# Shaping a minibinder against a bacterial response regulator domain

The target, from a bacterial response regulatory domain-containing protein: MEIVTENKNTKSAILFVDDESIILMSMKSQVKQHFGEQFKYLTADSAIEAWDLLQELEEEGKSVSVIITDWSMPGMNGDEFLRKVHKSYPNIEKVIITGFADQKSVDNLNSEIGPIACLKKPWDEEELISTISQAIHD

The starting design, a 71-residue minibinder: QHMSAADAIRHRFGMQLLKILQRNPDIDPEERREYLELLYKLFTELRKTSDDKPEIQAIIEEVEEMLRALQ

This is the structural model for those sequences.
């Protein structure tokens, strides 16, 4: 019997997407401080950059557990981005963080590609960590 | 302070990142430099609109001191 060894030690990634660097770095730092070396932590400052990273990771045989994205971004907004992600990578958990989004828009997105967690800026660190913990264990 | 709502949020995240840097000496020096340069840029912009310029200036001076320590 041949044993096929899969590389079980490759860390999955958490991908943060926001066009504001201070928000990206603070969010990444809070999450990294909590989960430590359990994940790789990647940032993108646009939906386009995030998409390119997803494709690069796929080519390398690497996985993404969670995407956390801002809603309002230049170019492609987070809702359009997450629809694209859902179509190509349906198993990636999705979190949207926003300072401003109407509830109808959030509900429509959730009904189409959900479940999607939504957090408002500014978040409580405990809320962010709890949201990501739930997403990882789903 | 009478900052805009957006600037208050940025100030909060900036302070959170600064605290992480102060409490975690094992952060890679190049990563630490990148974060401190971001903080310097952020707080110099916030100082332009802040009613509490001495508070913001003190933060800038601390960030500068931390950058110098990386030399």
């Amino acid at each position: 019997m041949e044993i096929v060894t899969e590389n079980k030690n490759t860390k999955s990634a958490i991908l943060f997407v926001d066009d504001e660097s201070i928000i990206l770095m603070s969010m990444k730092s809070q999450v990294k401080q909590h989960f430590g070396e359990q994940f790789k932590y990647l940032t993108a400052d646009s939906a386009i950059e995030a998409w390119d990273l997803l494709q690069e990771l796929e080519e390398e045989g690497k996985s993404v557990s969670v995407i956390i994205t801002d809603w309002s971004m230049p170019g492609m907004n987070g809702d359009e981005f997450l629809r694209k992600v859902h179509k190509s990578y349906p198993n990636i958990e999705k979190v949207i963080i926003t300072g401003f989004a109407d509830q109808k828009s959030v509900d429509n997105l959730n009904s189409e590609i959900g479940p999607i967690a939504c957090l408002k800026k500014p978040w409580d660190e405990e809320e962010l960590i709890s949201t990501i913990s739930q997403a990882i264990h789903d | 302070q009478h900052m805009s709502a957006a600037d208050a949020i940025r100030h909060r995240f900036g302070m959170q990142l600064l605290k992480i840097l102060q409490r975690n000496p094992d952060i890679d020096p190049e990563e630490r430099r990148e974060y401190l340069e971001l903080l310097y840029k952020l707080f110099t912009e916030l100082r332009k609109t802040s009613d509490d310029k001495p508070e913001i200036q003190a933060i800038i001076e601390e960030v500068e001191e931390m950058l110098r320590a990386l030399q």

The site centers on a target helix running from S21 to Q33. One end is largely hydrophobic, with I22, I23 and M25, while S26, S29, Q30, K32 and Q33 make the rest polar. Target E20 sits just before this helix, and a loop carrying K121, P122 and W123 lies alongside it. The binder meets this surface with its first two helices.

Every structure and outcome here is computed by a structure prediction model, and none has been tested experimentally. Each variant is made from, and compared with, the working design, meaning the best one so far. Substitutions are always in the binder, and target residues are labeled as such.

## The target's loop and hydrophobic patch

The first variant makes R12Y in helix 1, where arginine rests against target P122 and hydrogen bonds to the backbone of target W123. It ranks far better and becomes the working design. Tyrosine keeps both contacts, while binder L17 gains a contact with target S26 and binder Q16 loses its hydrogen bond to target Q30. Aromatic rings pack well against proline, so a stiffer, flatter side chain may simply do the same job better.

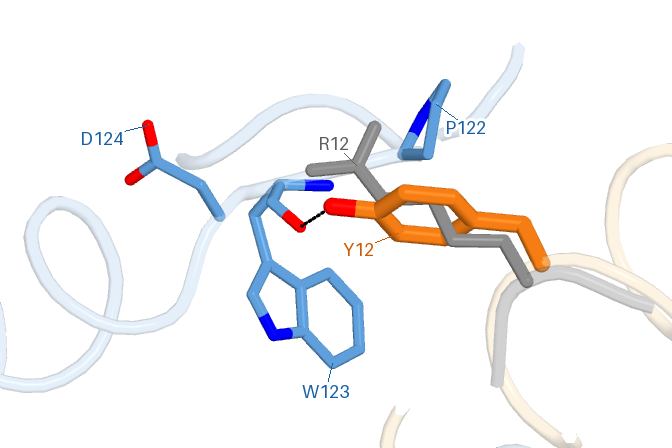
R12Y beside target P122, W123 and D124, with the old side chain in gray, the new one in orange and target residues in blue. Throughout, dashed lines are the polar contacts of just the one model drawn; only those that persist from model to model count as bonds in the text.

In helix 2, L38F replaces a leucine that lies against target S21, I22 and M25. The model finds this variant much less likely to bind. Phenylalanine touches the same residues, but binder L17 loses target S26, suggesting that the larger ring nudges the helices out of their fit.

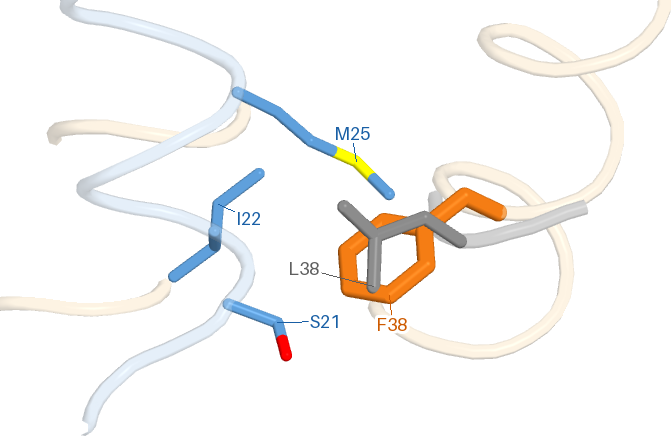
L38F next to target S21, I22 and M25.

The next variant combines M3F, Y12R and T49V. Binder M3 and T49 have no steady target contact, whereas Y12 holds target P122 and the W123 backbone. The combination ranks far worse. The restored arginine reaches target P122 without making the backbone hydrogen bond. Losing tyrosine is the likeliest cause, given the first variant, though the other substitutions may contribute.

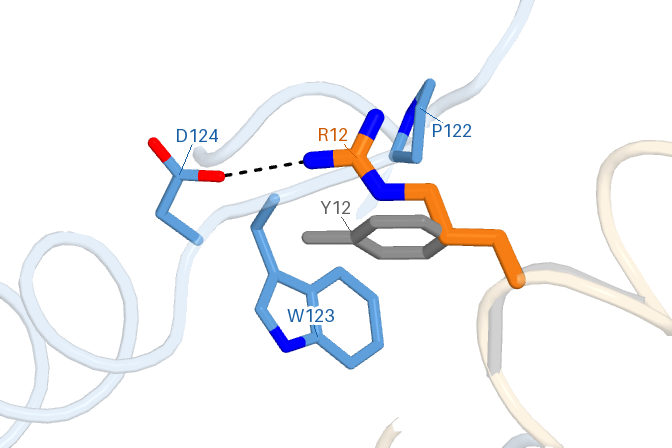
Y12R with target P122, W123 and D124.

R10W changes a helix 1 arginine that forms a salt bridge with target E20 and leans on target I22. It is predicted to be very harmful, and the model can no longer place the binder with confidence. Tryptophan offers plenty of hydrophobic surface but no positive charge, so the lost salt bridge, the added bulk or both may be responsible.

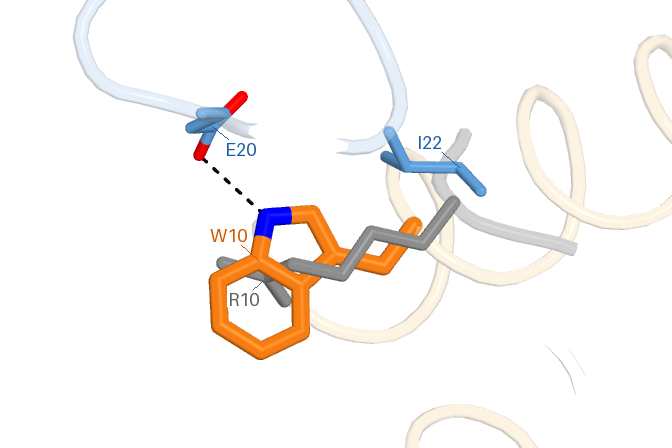
R10W near target E20 and I22.

## Along the target helix

L17K and I20A alter neighboring turns of helix 1, where L17 touches target S26 and I20 spans target S29, Q30 and Q33. Together they rank far worse, and no reliable binding arrangement emerges. Placing a charge in the interface while shortening a nearby side chain probably spoils the packing, but the effects cannot be separated.

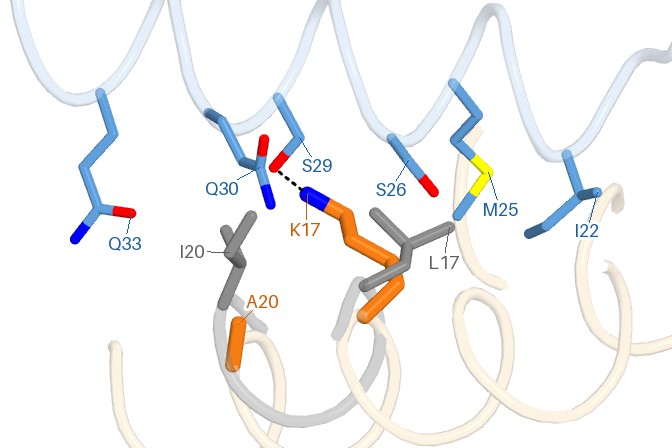
L17K and I20A facing target I22, M25, S26, S29, Q30 and Q33.

Another pair is R10N and I27L. Binder R10 is the partner of target E20, and I27, in the loop after helix 1, contacts target Q33. By the model, binding becomes much less likely, with the binder's position left uncertain. Asparagine is short and neutral, so this fits a need for the salt bridge, as R10W does, although I27L may share the blame.

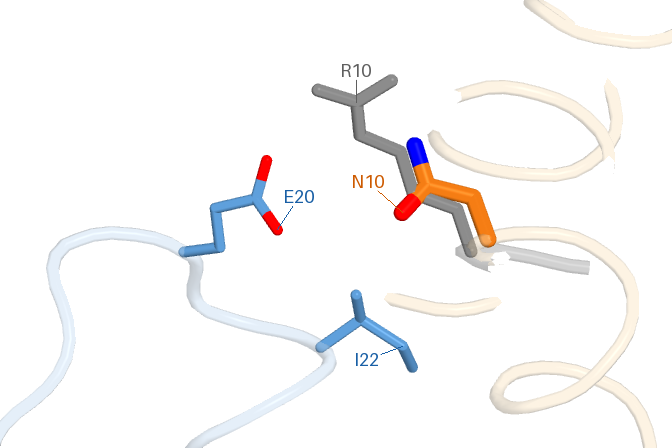
R10N beside target E20 and I22.

I20V, L38H and P54A come next. Binder I20 covers target S29, Q30 and Q33, L38 meets target S21, I22 and M25, and P54 in helix 3 has no steady contact. This variant ranks better, and all three substitutions enter the working design. Valine keeps target S29 and Q30, while histidine stays against target M25 and hydrogen bonds to target S21. Binder F13 also gains target K121, and binder L17 gains target M25. Histidine plausibly suits a spot where a hydroxyl borders hydrophobic surface, but no single substitution can take the credit.

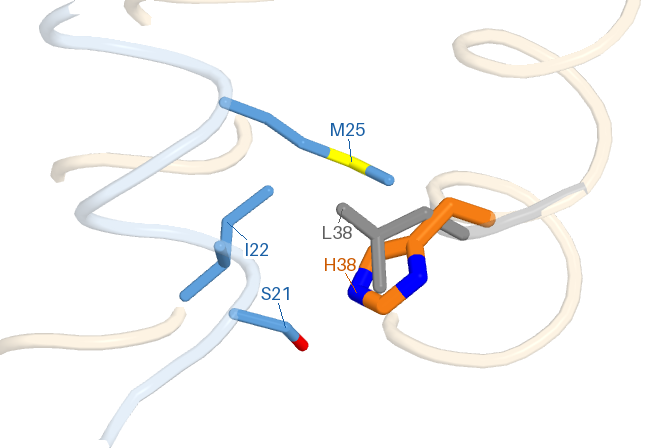
L38H with target S21, I22 and M25.

## The polar end around target Q33

N24D, P29R and K41R change a loop asparagine that rests on target Q33 and two helix 2 residues with no steady target contact. The result ranks far worse. Aspartate stays against target Q33, and both it and binder R23 hydrogen bond to that residue. However, binder Y12 loses its bond to target W123, V20 leaves target Q30, and I27 leaves target Q33. The new bonds seem a poor trade for the wider fit.

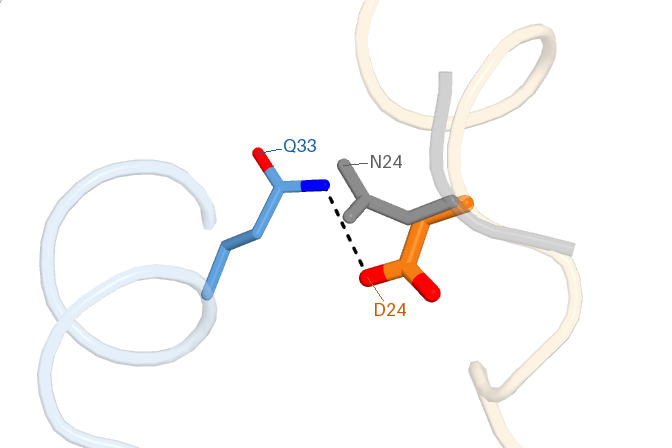
N24D beside target Q33.

A further variant pairs M15E, at a helix 1 position without steady contact, with N24D, next to target Q33. The pair is predicted to be very harmful, and the model settles on no dependable complex. Both substitutions add negative charge, which may be unwelcome, but there are no new contacts to explain why.

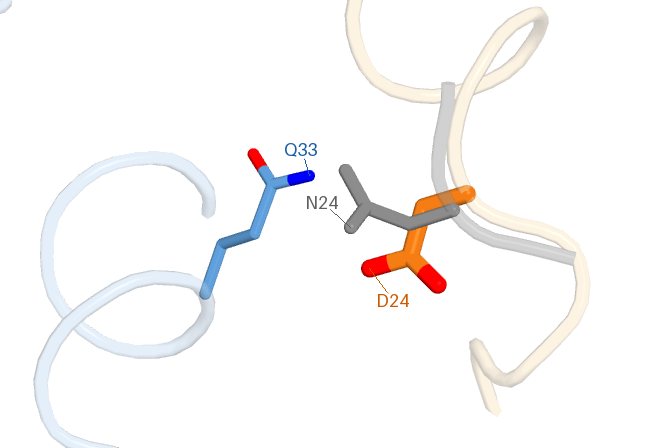
N24D, from the variant that also carries M15E, with target Q33.

## The center of the interface and its flanks

F13I and L17Q act on the middle of helix 1. F13 nestles among target I22, I23, S26, K121, P122 and W123, and L17 lies on target M25 and S26. This variant is much less likely to bind, according to the model, which cannot dock it confidently. Isoleucine probably cannot bridge the target's helix and loop as the ring does, and glutamine makes a packing position polar. Either could account for the drop.

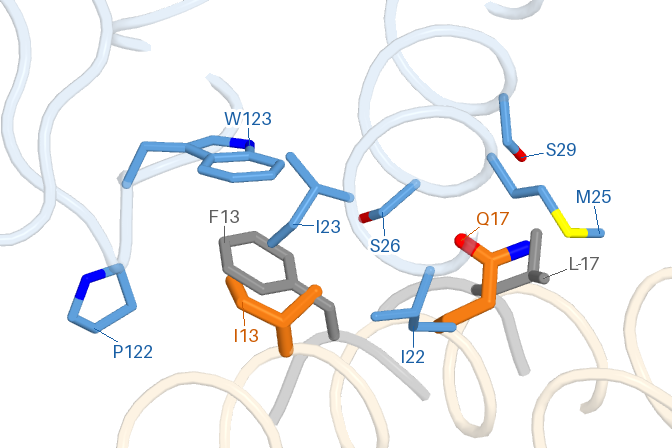
F13I and L17Q among target I22, I23, M25, S26, S29, P122 and W123.

L17F, V20I and H38F each enlarge a side chain. Beforehand, L17 touches target M25 and S26, V20 touches target S29 and Q30, and H38 bonds to target S21 while contacting M25. The set ranks far worse and yields no trustworthy placement. Earlier working designs carry isoleucine at position 20, so crowding by the phenylalanines is the stronger suspicion, especially after L38F.

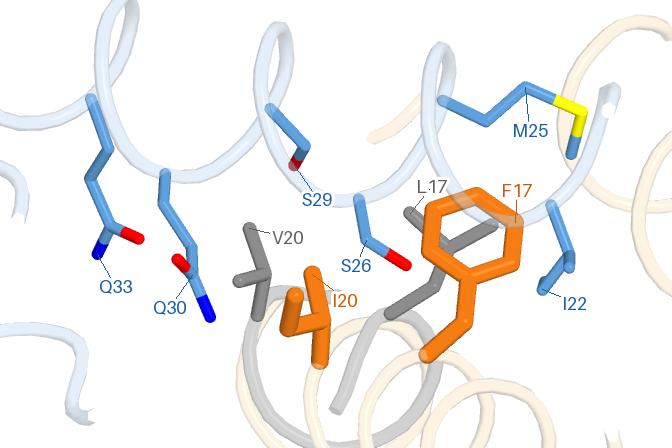
L17F and V20I opposite target I22, M25, S26, S29, Q30 and Q33.

V20E, E34K and L42F involve the valine on target S29 and Q30, a glutamate that grazes target M25, and a leucine on target I22. The prediction is that they do great harm, leaving the binding geometry unresolved. A partly buried charge at position 20 or extra bulk at 42 could explain it, as could the charge reversal at 34.

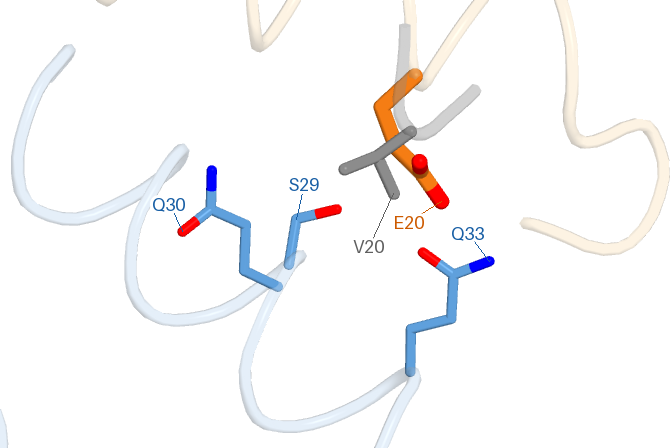
V20E near target S29, Q30 and Q33.

In the variant with I9Y, L17E and L39M, the original I9 only brushes target I23, K121 and P122, L17 sits on target M25 and S26, and L39 just reaches target I22. It ranks far worse, with no convincing placement on the target. Burying glutamate at position 17 would be costly, making it a plausible cause, though it is not tested alone.

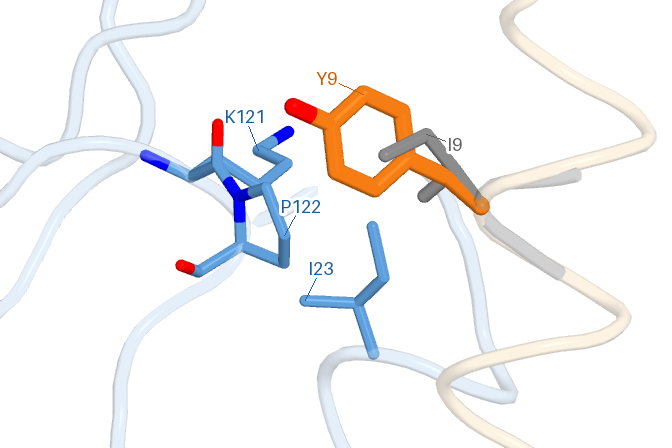
I9Y, laid onto the earlier design's pose, with target I23, K121 and P122.

## The target's serines and glutamines

V20S puts a small hydroxyl side chain where valine contacts target S29 and Q30. On its own, it makes predicted binding much less likely. Serine hydrogen bonds to target S29 and Q33, yet binder Y12 loses its bond to target W123, F13 loses target K121, and L17 loses target S26. Valine's nonpolar bulk may help seat the whole helix, even though the surface it faces is polar.

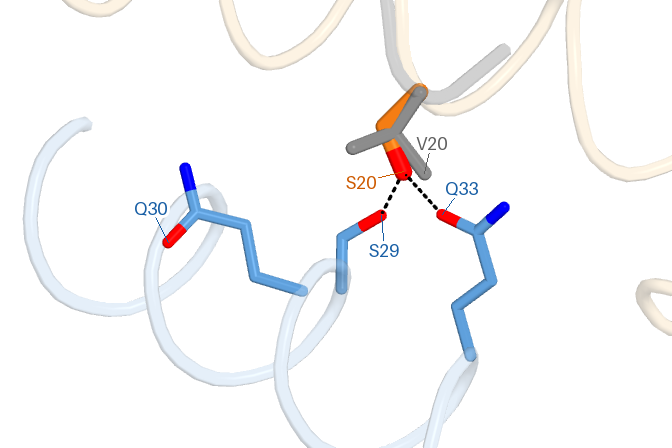
V20S with target S29, Q30 and Q33.

Q16S shortens a helix 1 glutamine that makes only glancing contact with target S26 and Q30. It is predicted to be harmless, ranking about the same, and the working design keeps glutamine. Serine hydrogen bonds to both target residues. Such bonds may add little because they replace similar bonds to water.

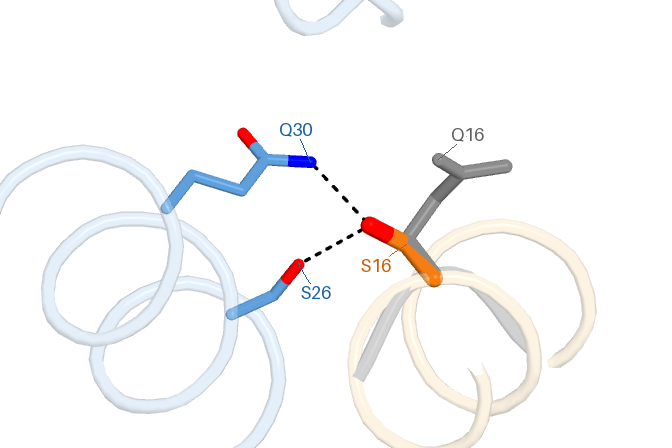
Q16S beside target S26 and Q30.

N24D now appears alone, at the loop position resting on target Q33. The variant ranks far worse, and the model is unsure where the binder sits. This substitution could therefore be enough to explain both earlier variants that contain it. Aspartate is nearly the same shape as asparagine, which points to the added charge or the lost amide hydrogen bond donor.

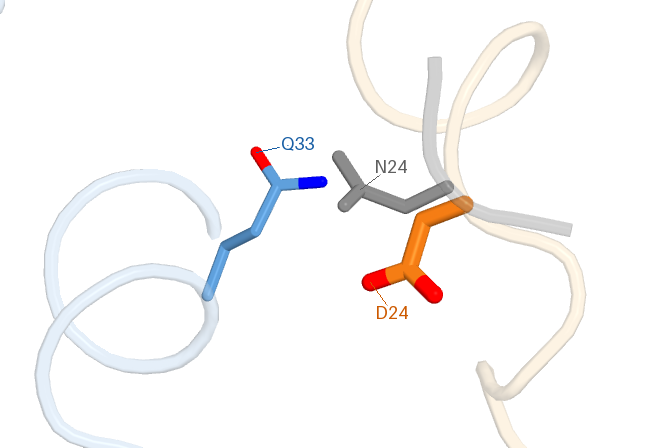
The single substitution N24D next to target Q33.

## The edges of the site

I9L, N24D and H38F change the light contact with target I23, K121 and P122, the loop contact with target Q33, and the histidine at target S21 and M25. The model rates this combination much less likely to bind and finds no firm arrangement for it. Aspartate at 24 and phenylalanine at 38 have each ranked poorly alone, so little can be learned about I9L.

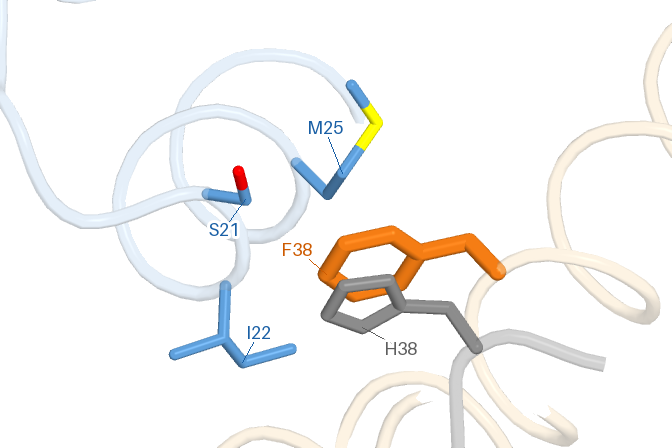
H38F with target S21, I22 and M25.

I9E and T49V replace the isoleucine that skims target I23, K121 and P122 and a helix 2 threonine with no steady contact. The pair is predicted to be helpful, and both join the working design. Glutamate lies against target I23 and forms a salt bridge with target K121, while V49 still makes no steady contact. The new charge pair is the likelier explanation, although I9E is not isolated.

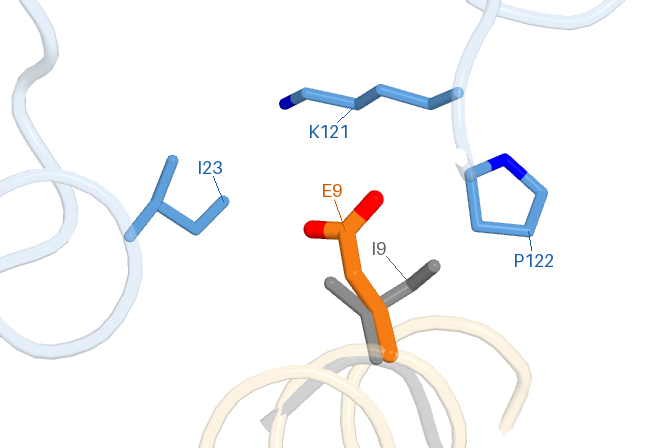
I9E beside target I23, K121 and P122.

E9I and V20F exchange that glutamate, with its contacts to target I23 and K121, and the valine on target S29 and Q30. This variant ranks far worse. The salt bridge disappears, and isoleucine scarcely reaches target I23. Phenylalanine meets target S29 and Q33, while binder F13 loses target I22, L17 loses target M25, and N24 loses target Q33. The ring may wedge the helix away, compounding the lost charge pair.

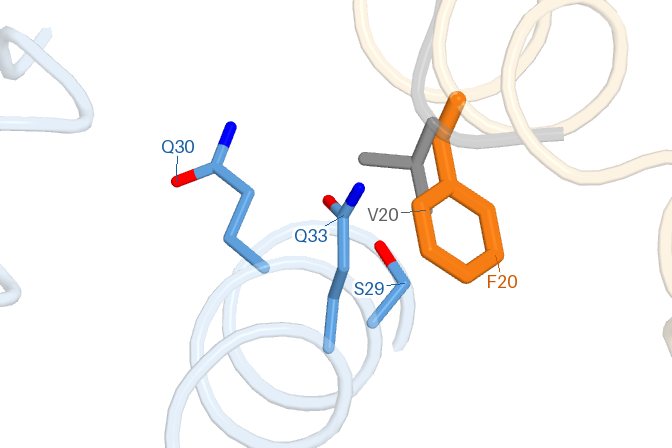
V20F facing target S29, Q30 and Q33.

## What this target wants from a binder

The best design overall carries I9E, R12Y, I20V, L38H, T49V and P54A. It ranks far better than the start, and its interface is predicted with confidence.

Its sequence: QHMSAADAERHYFGMQLLKVLQRNPDIDPEERREYLEHLYKLFTELRKVSDDKAEIQAIIEEVEEMLRALQ

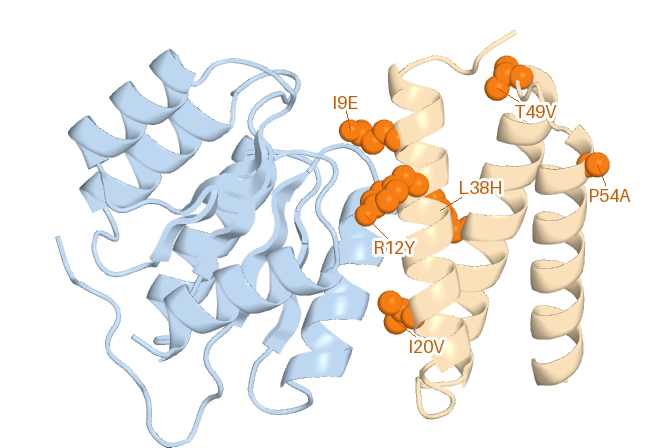
The final complex, with the target in pale blue, the binder in pale orange and side chains that differ from the start as orange spheres.

The predictions favor a closely fitted hydrophobic center. Binder F13 bridges the target's helix and loop, while L17, Y35 and L42 together cover target I22 and M25. Tyrosine at position 12, lying on target P122 and bonding to the W123 backbone, gives the clearest gain from a single substitution. Position 20 appears to suit a modest branched side chain such as valine, and position 38 accommodates histidine, which can bond to target S21.

Around that center, the favored design matches the target's charges: E9 with target K121, R10 with target E20, R23 with target E125, and E31 with target K32. Of these, only R10 is probed by a single substitution. Neutral N24 and I27 rest against target Q33, and position 16 accepts either glutamine or serine.

The predictions argue against tryptophan at 10, serine at 20, aspartate at 24 and phenylalanine at 38. Less directly, since the evidence comes from combined substitutions, they discourage replacing F13 or L17, or putting a tiny, charged or bulky residue at 20. An extra hydrogen bond to the polar end of the target helix is not favored when it comes at the expense of contacts along the rest of the site.